Interviewer: The binder covers a largely hydrophobic helical stretch, and the loops beside it, near the N-terminus of an acyltransferase from Gammaproteobacteria.

The target is: MSFLILKLYRFKYFLQKISGTVVYGKNVSLHYFGNFLVFKNKNLNAKIVLGDDVYVGKFFDLHTSSKITLSDGVVLSDYVYMSTVAHGISPRDGFIMKQDWYDRGEIYIGENSFIGHGAKVFGNVTLGEWCIVGAGSIVTKSFPSFSMIAGNPARLIKKYNNETNCWESVSDIE

The starting minibinder is: MPKSFAELLKDPEFRRELKKFKDAVKELIDDAASGKGSRRDFLMNLAAVVEAVIPLYMLYEASKQ

Backbone model:
Amino acid sequence: MSFLILKLYRFKYFLQKISGTVVYGKNVSLHYFGNFLVFKNKNLNAKIVLGDDVYVGKFFDLHTSSKITLSDGVVLSDYVYMSTVAHGISPRDGFIMKQDWYDRGEIYIGENSFIGHGAKVFGNVTLGEWCIVGAGSIVTKSFPSFSMIAGNPARLIKKYNNETNCWESVSDIE
Amino acid sequence: MPKSFAELLKDPEFRRELKKFKDAVKELIDDAASGKGSRRDFLMNLAAVVEAVIPLYMLYEASKQ
């Protein structure tokens, strides 16, 4: 891989940062081959917010016309996709490619949460702090803090128990 | 196997990426020329042009191998 390609990614990230469309906290680490897509619309507040100590792995792809927030300490592994936007899919409104896109609602990832390799998150989703998203998961709904989730669609598989200091299977709790 | 530059210019994938680059440059210019563009929009459009260069350069690099 040419060093020129790597510099082009850094320059792209820099332009997005100074435009205000991607807002950085302290000590943010972004790997190469990533894409931030903040769609221009009449909402001047559309943005991606990266908290302190956020790490984002290779080949990330984050799309929004509203907001994606990665809170302090969030880690995205490689190949993570997030999108708040979608096409209309009503059979009454004509061909899908002719239907307007819309924003499903914001994505908020709470502090210290981990999004596993190849996982996808679609708006409107709030994950609490210390959530663990298993590799390859498709997240389409919100989960409270200290949830371990996986699958397509992602479902709760463990909760963290502060008294035992363990992640416990939800089948064991029931 | 290397491609000549003439062969590259005829490659459908290269032509598709070239169109994306052309469209990004047009948007940058049209927005700036409108007199209504914001600093944010200008920088976003410039970032889009940089993004559009990447696949063109990758295809060029691949054609030399």
């Amino acid at each position: 891989m040419s060093f020129l390609i790597l510099k082009l990614y850094r320059f792209k990230y820099f332009l997005q940062k100074i435009s205000g469309t991607v807002v950085y906290g302290k000590n943010v680490s972004l790997h190469y081959f990533g894409n931030f897509l903040v769609f221009k619309n009449k909402n001047l507040n559309a943005k991606i917010v990266l908290g302190d100590d956020v790490y984002v792995g290779k080949f990330f792809d984050l799309h929004t016309s509203s907001k994606i927030t990665l809170s302090d300490g969030v880690v995205l592994s490689d190949y993570v996709y997030m999108s708040t936007v979608a096409h209309g899919i009503s059979p009454r409104d004509g061909f899908i490619m002719k239907q307007d896109w819309y924003d499903r609602g914001e994505i908020y990832i709470g502090e210290n949460s981990f999004i596993g390799h190849g996982a996808k998150v679609f708006g409107n989703v709030t994950l609490g702090e210390w959530c663990i998203v298993g590799a390859g998961s498709i997240v389409t709904k919100s989960f409270p803090s200290f949830s371990m989730i996986a699958g397509n669609p992602a479902r709760l598989i463990k909760k963290y128990n502060n008294e035992t200091n363990c992640w416990e299977s939800v089948s064991d709790i029931e | 196997m290397p491609k000549s530059f003439a062969e590259l210019l005829k490659d459908p994938e290269f032509r598709r990426e070239l169109k994306k680059f052309k469209d990004a440059v047009k948007e940058l210019i049209d927005d700036a020329a409108s007199g209504k563009g914001s600093r944010r929009d200008f920088l976003m459009n410039l970032a889009a042009v940089v993004e559009a260069v990447i696949p063109l350069y990758m295809l060029y690099e691949a054609s030399k191998q």

How do they meet?

Designer: The binder's third helix lies along target residues L4 to S19 and also reaches T21 and K40 in the target's loops. Every structure and binding effect here is a computed estimate that only experiments could confirm.

Interviewer: What does Y57V do in that helix?

Designer: The mutant comes out ahead in the prediction and becomes the incumbent, the design that subsequent substitutions build on. Valine keeps tyrosine's contacts with target L4 and I5, and binder E61 gains a hydrogen bond to target S2. The smaller side chain may let this end settle better.

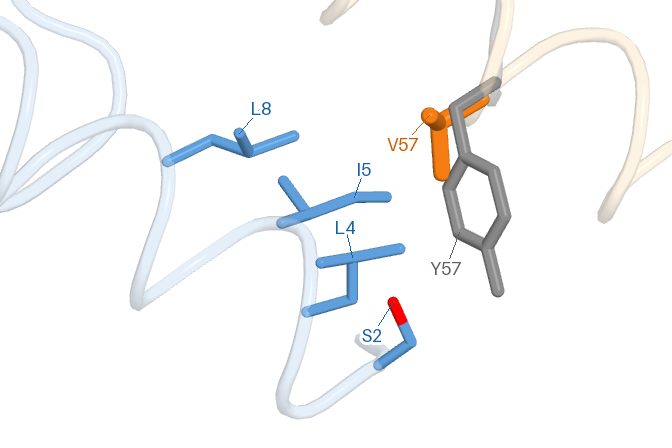
Y57V is shown with the old side chain in gray, the new in orange, and target S2, L4, I5 and L8 in blue. In every panel, a dashed line is a polar contact in that particular model; some don't hold up in repeat predictions, and the text doesn't count them.

Interviewer: How about G37M with E51W?

Designer: This mutant is far less likely to bind, by the model, which cannot place it reliably. Binder G37 is a loop residue with no lasting target contact, while E51 forms a salt bridge with target K12. Either a stiffer loop or tryptophan's bulk could be responsible.

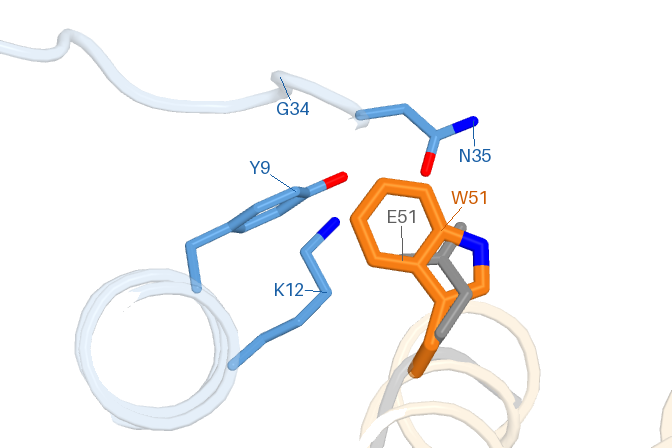
E51W is overlaid on the incumbent's pose, near target Y9, K12 and N35.

Interviewer: And L43T with N45Q?

Designer: Together they are predicted to diminish binding sharply, leaving no dependable pose. Binder L43 rests against target I18 and S19, and binder N45 hydrogen-bonds to target K40. Threonine offers less hydrophobic surface and glutamine moves the amide outward, but their effects aren't separated.

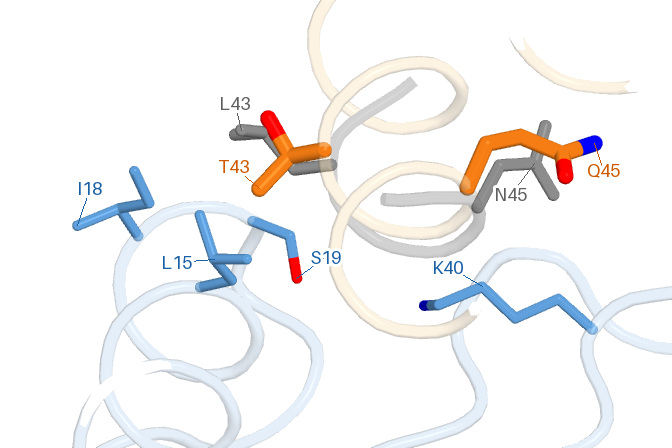
L43T and N45Q appear with target L15, I18, S19 and K40.

Interviewer: What happens with R40D?

Designer: It falls far behind in the prediction, with its placement uncertain. The arginine lies against target T21 and hydrogen-bonds to the backbone of target L44 and A46. Aspartate is shorter and cannot donate those bonds, which probably costs an anchor.

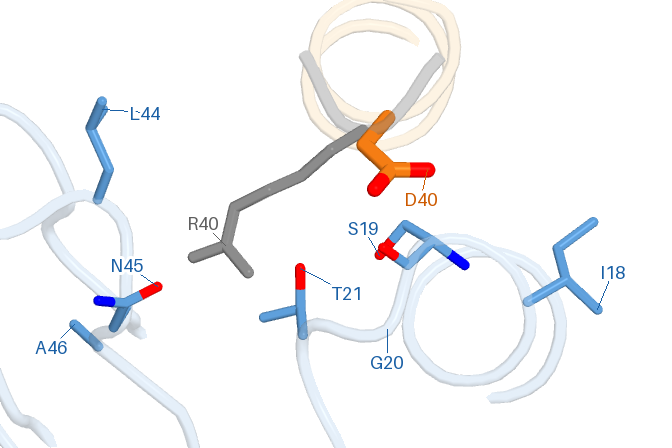
R40D is drawn near target T21, L44 and A46.

Interviewer: What about A47M, midway along the interface?

Designer: By the model, it is much less likely to bind, and no convincing complex emerges. Alanine sits against target L15, possibly in a space too tight for methionine.

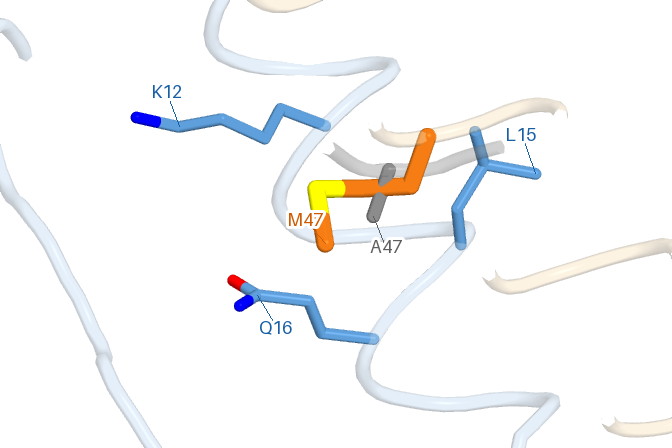
A47M is shown beside target K12, L15 and Q16.

Interviewer: And A47W?

Designer: That also comes out far behind in the prediction, without a reliable pose. Both a flexible chain and a rigid ring fare poorly in place of alanine's methyl group against target L15, suggesting that size is the problem.

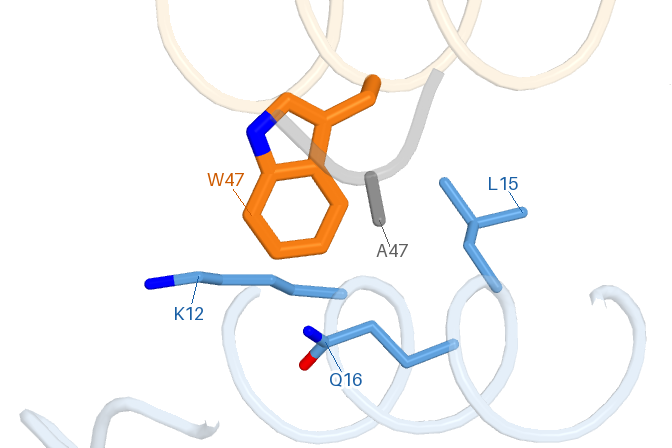
A47W appears with target K12, L15 and Q16.

Interviewer: How does I54K fare?

Designer: It is predicted to diminish binding greatly. The incumbent's isoleucine nestles against target L8 and Y9, whereas the mutant has no clear placement. Burying lysine's charge against those side chains would probably be costly.

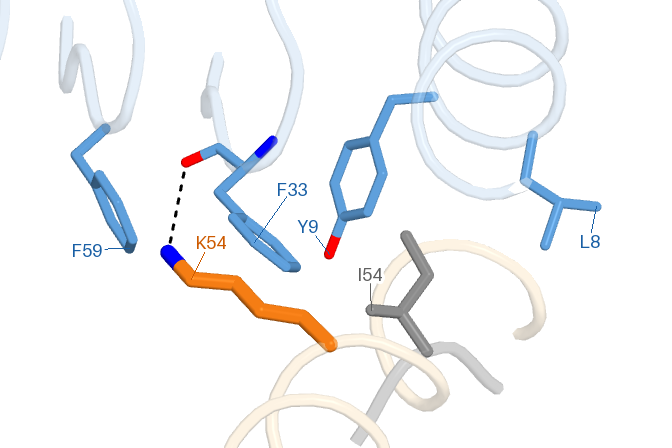
I54K is drawn with target L8, Y9, F33 and F59.

Interviewer: What does E51P do?

Designer: The model makes this mutant far less likely to bind and leaves its position unresolved. Proline cannot keep glutamate's salt bridge to target K12. It also lacks a backbone amide hydrogen, so it may disrupt the binder's main contact helix.

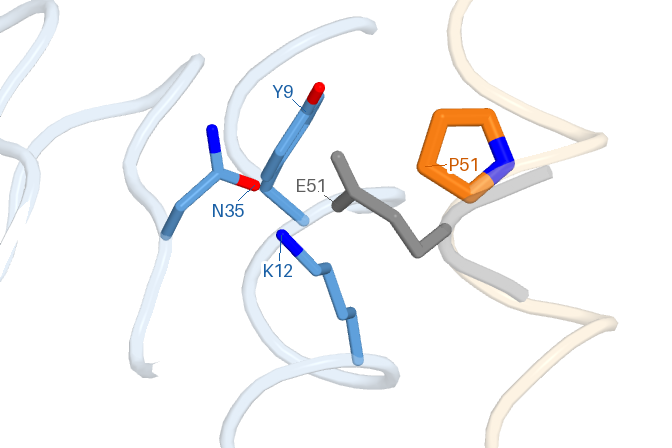
E51P is shown near target Y9, K12 and N35.

Interviewer: And R40M?

Designer: It lands far behind in the prediction, with no trustworthy pose. Methionine could plausibly touch target T21, but like aspartate it cannot donate side-chain hydrogen bonds to the backbone of target L44 and A46. A long chain without arginine's polar tip seems insufficient.

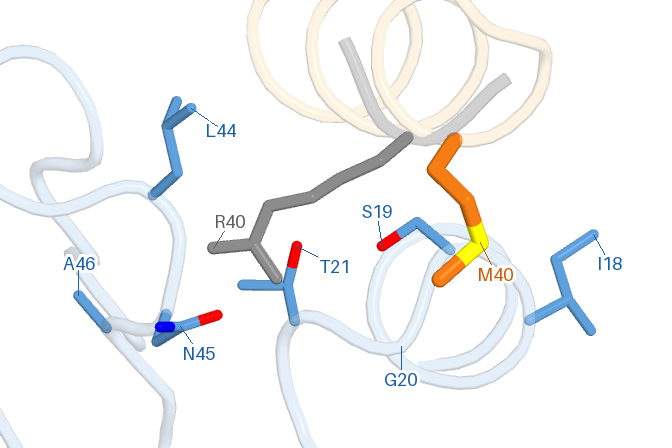
R40M appears beside target T21, L44 and A46.

Interviewer: What about E51H?

Designer: This substitution is predicted to boost binding, and it joins Y57V in the incumbent. Histidine stays against target K12, exchanging the salt bridge for a hydrogen bond. Negative charge therefore seems dispensable here, and a moderately sized polar ring may fit better.

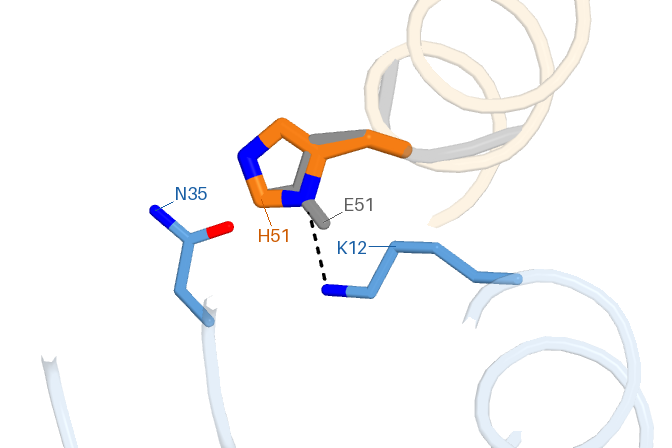
E51H is drawn with target K12 and N35.

Interviewer: How do L46V and V50M do together?

Designer: They come out far behind in the prediction. Binder position 46 still touches target L15, while position 50 keeps target L8 and F11 and trades K12 for L15. Binder M58 and E61 gain contacts with target Y9 and I5, respectively. These contacts don't explain so large a drop.

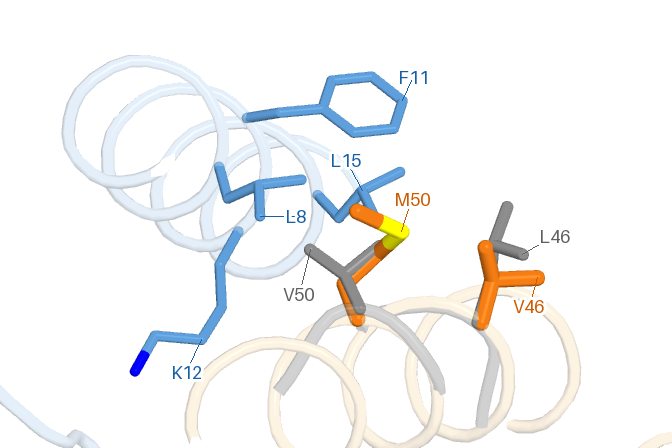
L46V and V50M are shown with target L8, F11, K12 and L15.

Interviewer: And N45D with V53L?

Designer: This mutant is more likely to bind, by the model, so both substitutions enter the incumbent. Aspartate turns a hydrogen bond with target K40 into a salt bridge, and binder D31 gains one to the same lysine. Leucine packs against target L8, which valine only grazes. Either charge pairing or fuller packing could account for the gain.

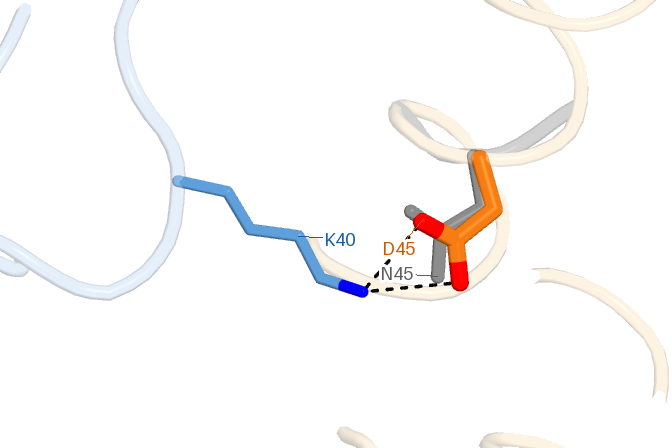
N45D appears beside target K40.

Interviewer: What happens with V50R?

Designer: Predicted binding diminishes steeply, and the mutant finds no credible pose. Valine sits among target L8, F11 and K12. Arginine would bring bulk and charge into a mostly hydrophobic patch, next to a lysine that may repel it.

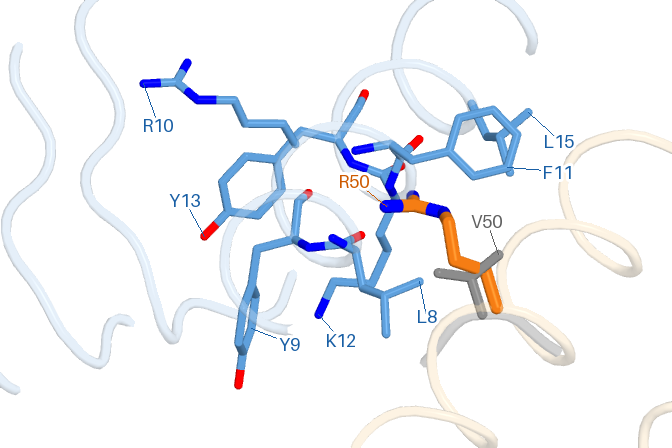
V50R is overlaid on the incumbent's pose, near target L8, F11, K12 and L15.

Interviewer: How about L43S?

Designer: It trails far behind in the prediction, with no settled placement. Small, polar serine probably cannot replace leucine's packing against target I18 and S19. That suggests L43T could have contributed to the earlier pair's decline.

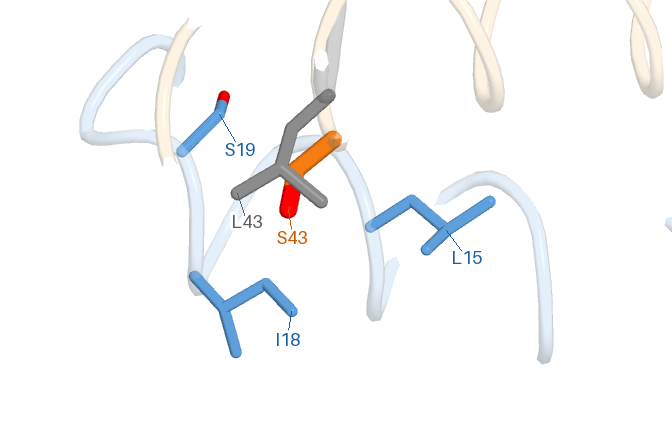
L43S is drawn with target L15, I18 and S19.

Interviewer: And R39P with E61L?

Designer: The mutant is much less likely to bind, by the model, and its pose is uncertain. Binder R39 hydrogen-bonds to the backbone of target I18, and binder E61 to target S2, at opposite ends of the contact helix. Losing either bond might matter, as might proline's constraint on the backbone.

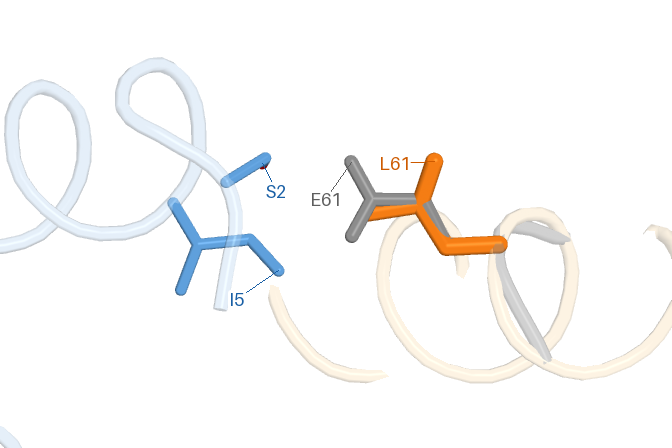
E61L is overlaid on the incumbent's pose, beside target S2 and I5.

Interviewer: What does E27T do, in the binder's second helix?

Designer: It comes out about level in the prediction, so the incumbent keeps E27. Threonine gives up a salt bridge to target K40 and makes no persistent target contact. Binder D31 and D45 may already supply enough negative charge there.

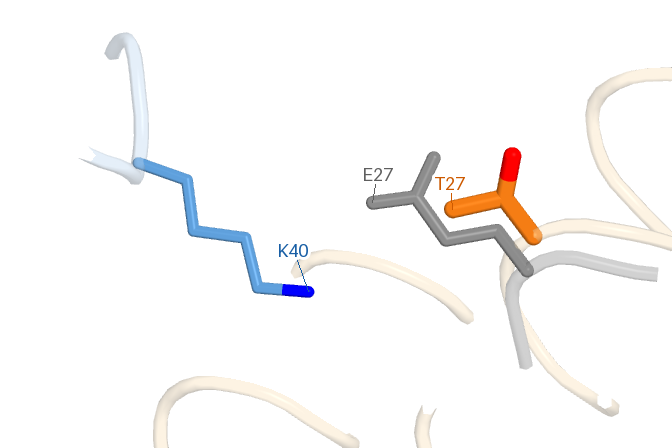
E27T is shown with target K40.

Interviewer: Which design stands best overall?

Designer: The one carrying N45D, E51H, V53L and Y57V, which is far ahead of the start in the prediction and has a confidently modelled interface.

Its sequence is: MPKSFAELLKDPEFRRELKKFKDAVKELIDDAASGKGSRRDFLMDLAAVVHALIPLVMLYEASKQ

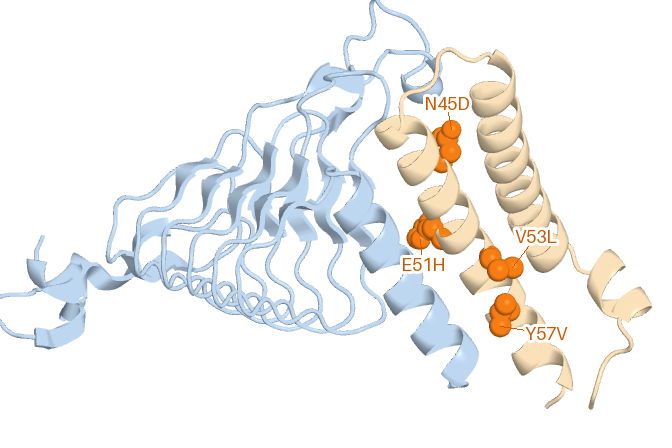
The whole complex shows the target in pale blue and the binder in pale orange, with side chains that differ from the start as orange spheres.

Interviewer: So what does this target want from a binder?

Designer: The predictions favor a helix with a closely fitted hydrophobic face. Binder L43 covers target I18 and S19, while L46 and a small A47 meet target L15. Binder V50, L53 and I54 surround target L8, and a compact V57 meets target L4 and I5.

Around that face, they favor arginine at binder position 40 to reach the target's loop backbone, histidine at 51 beside target K12, and acidic side chains around target K40, though binder E27 appears dispensable. Binder R39 and E61 add hydrogen bonds at the ends, with their individual worth unresolved.

They argue against bulk at binder position 47, positive charge at 50 or 54, a small polar residue at 43, proline at 51, and giving up arginine's hydrogen bonds at 40.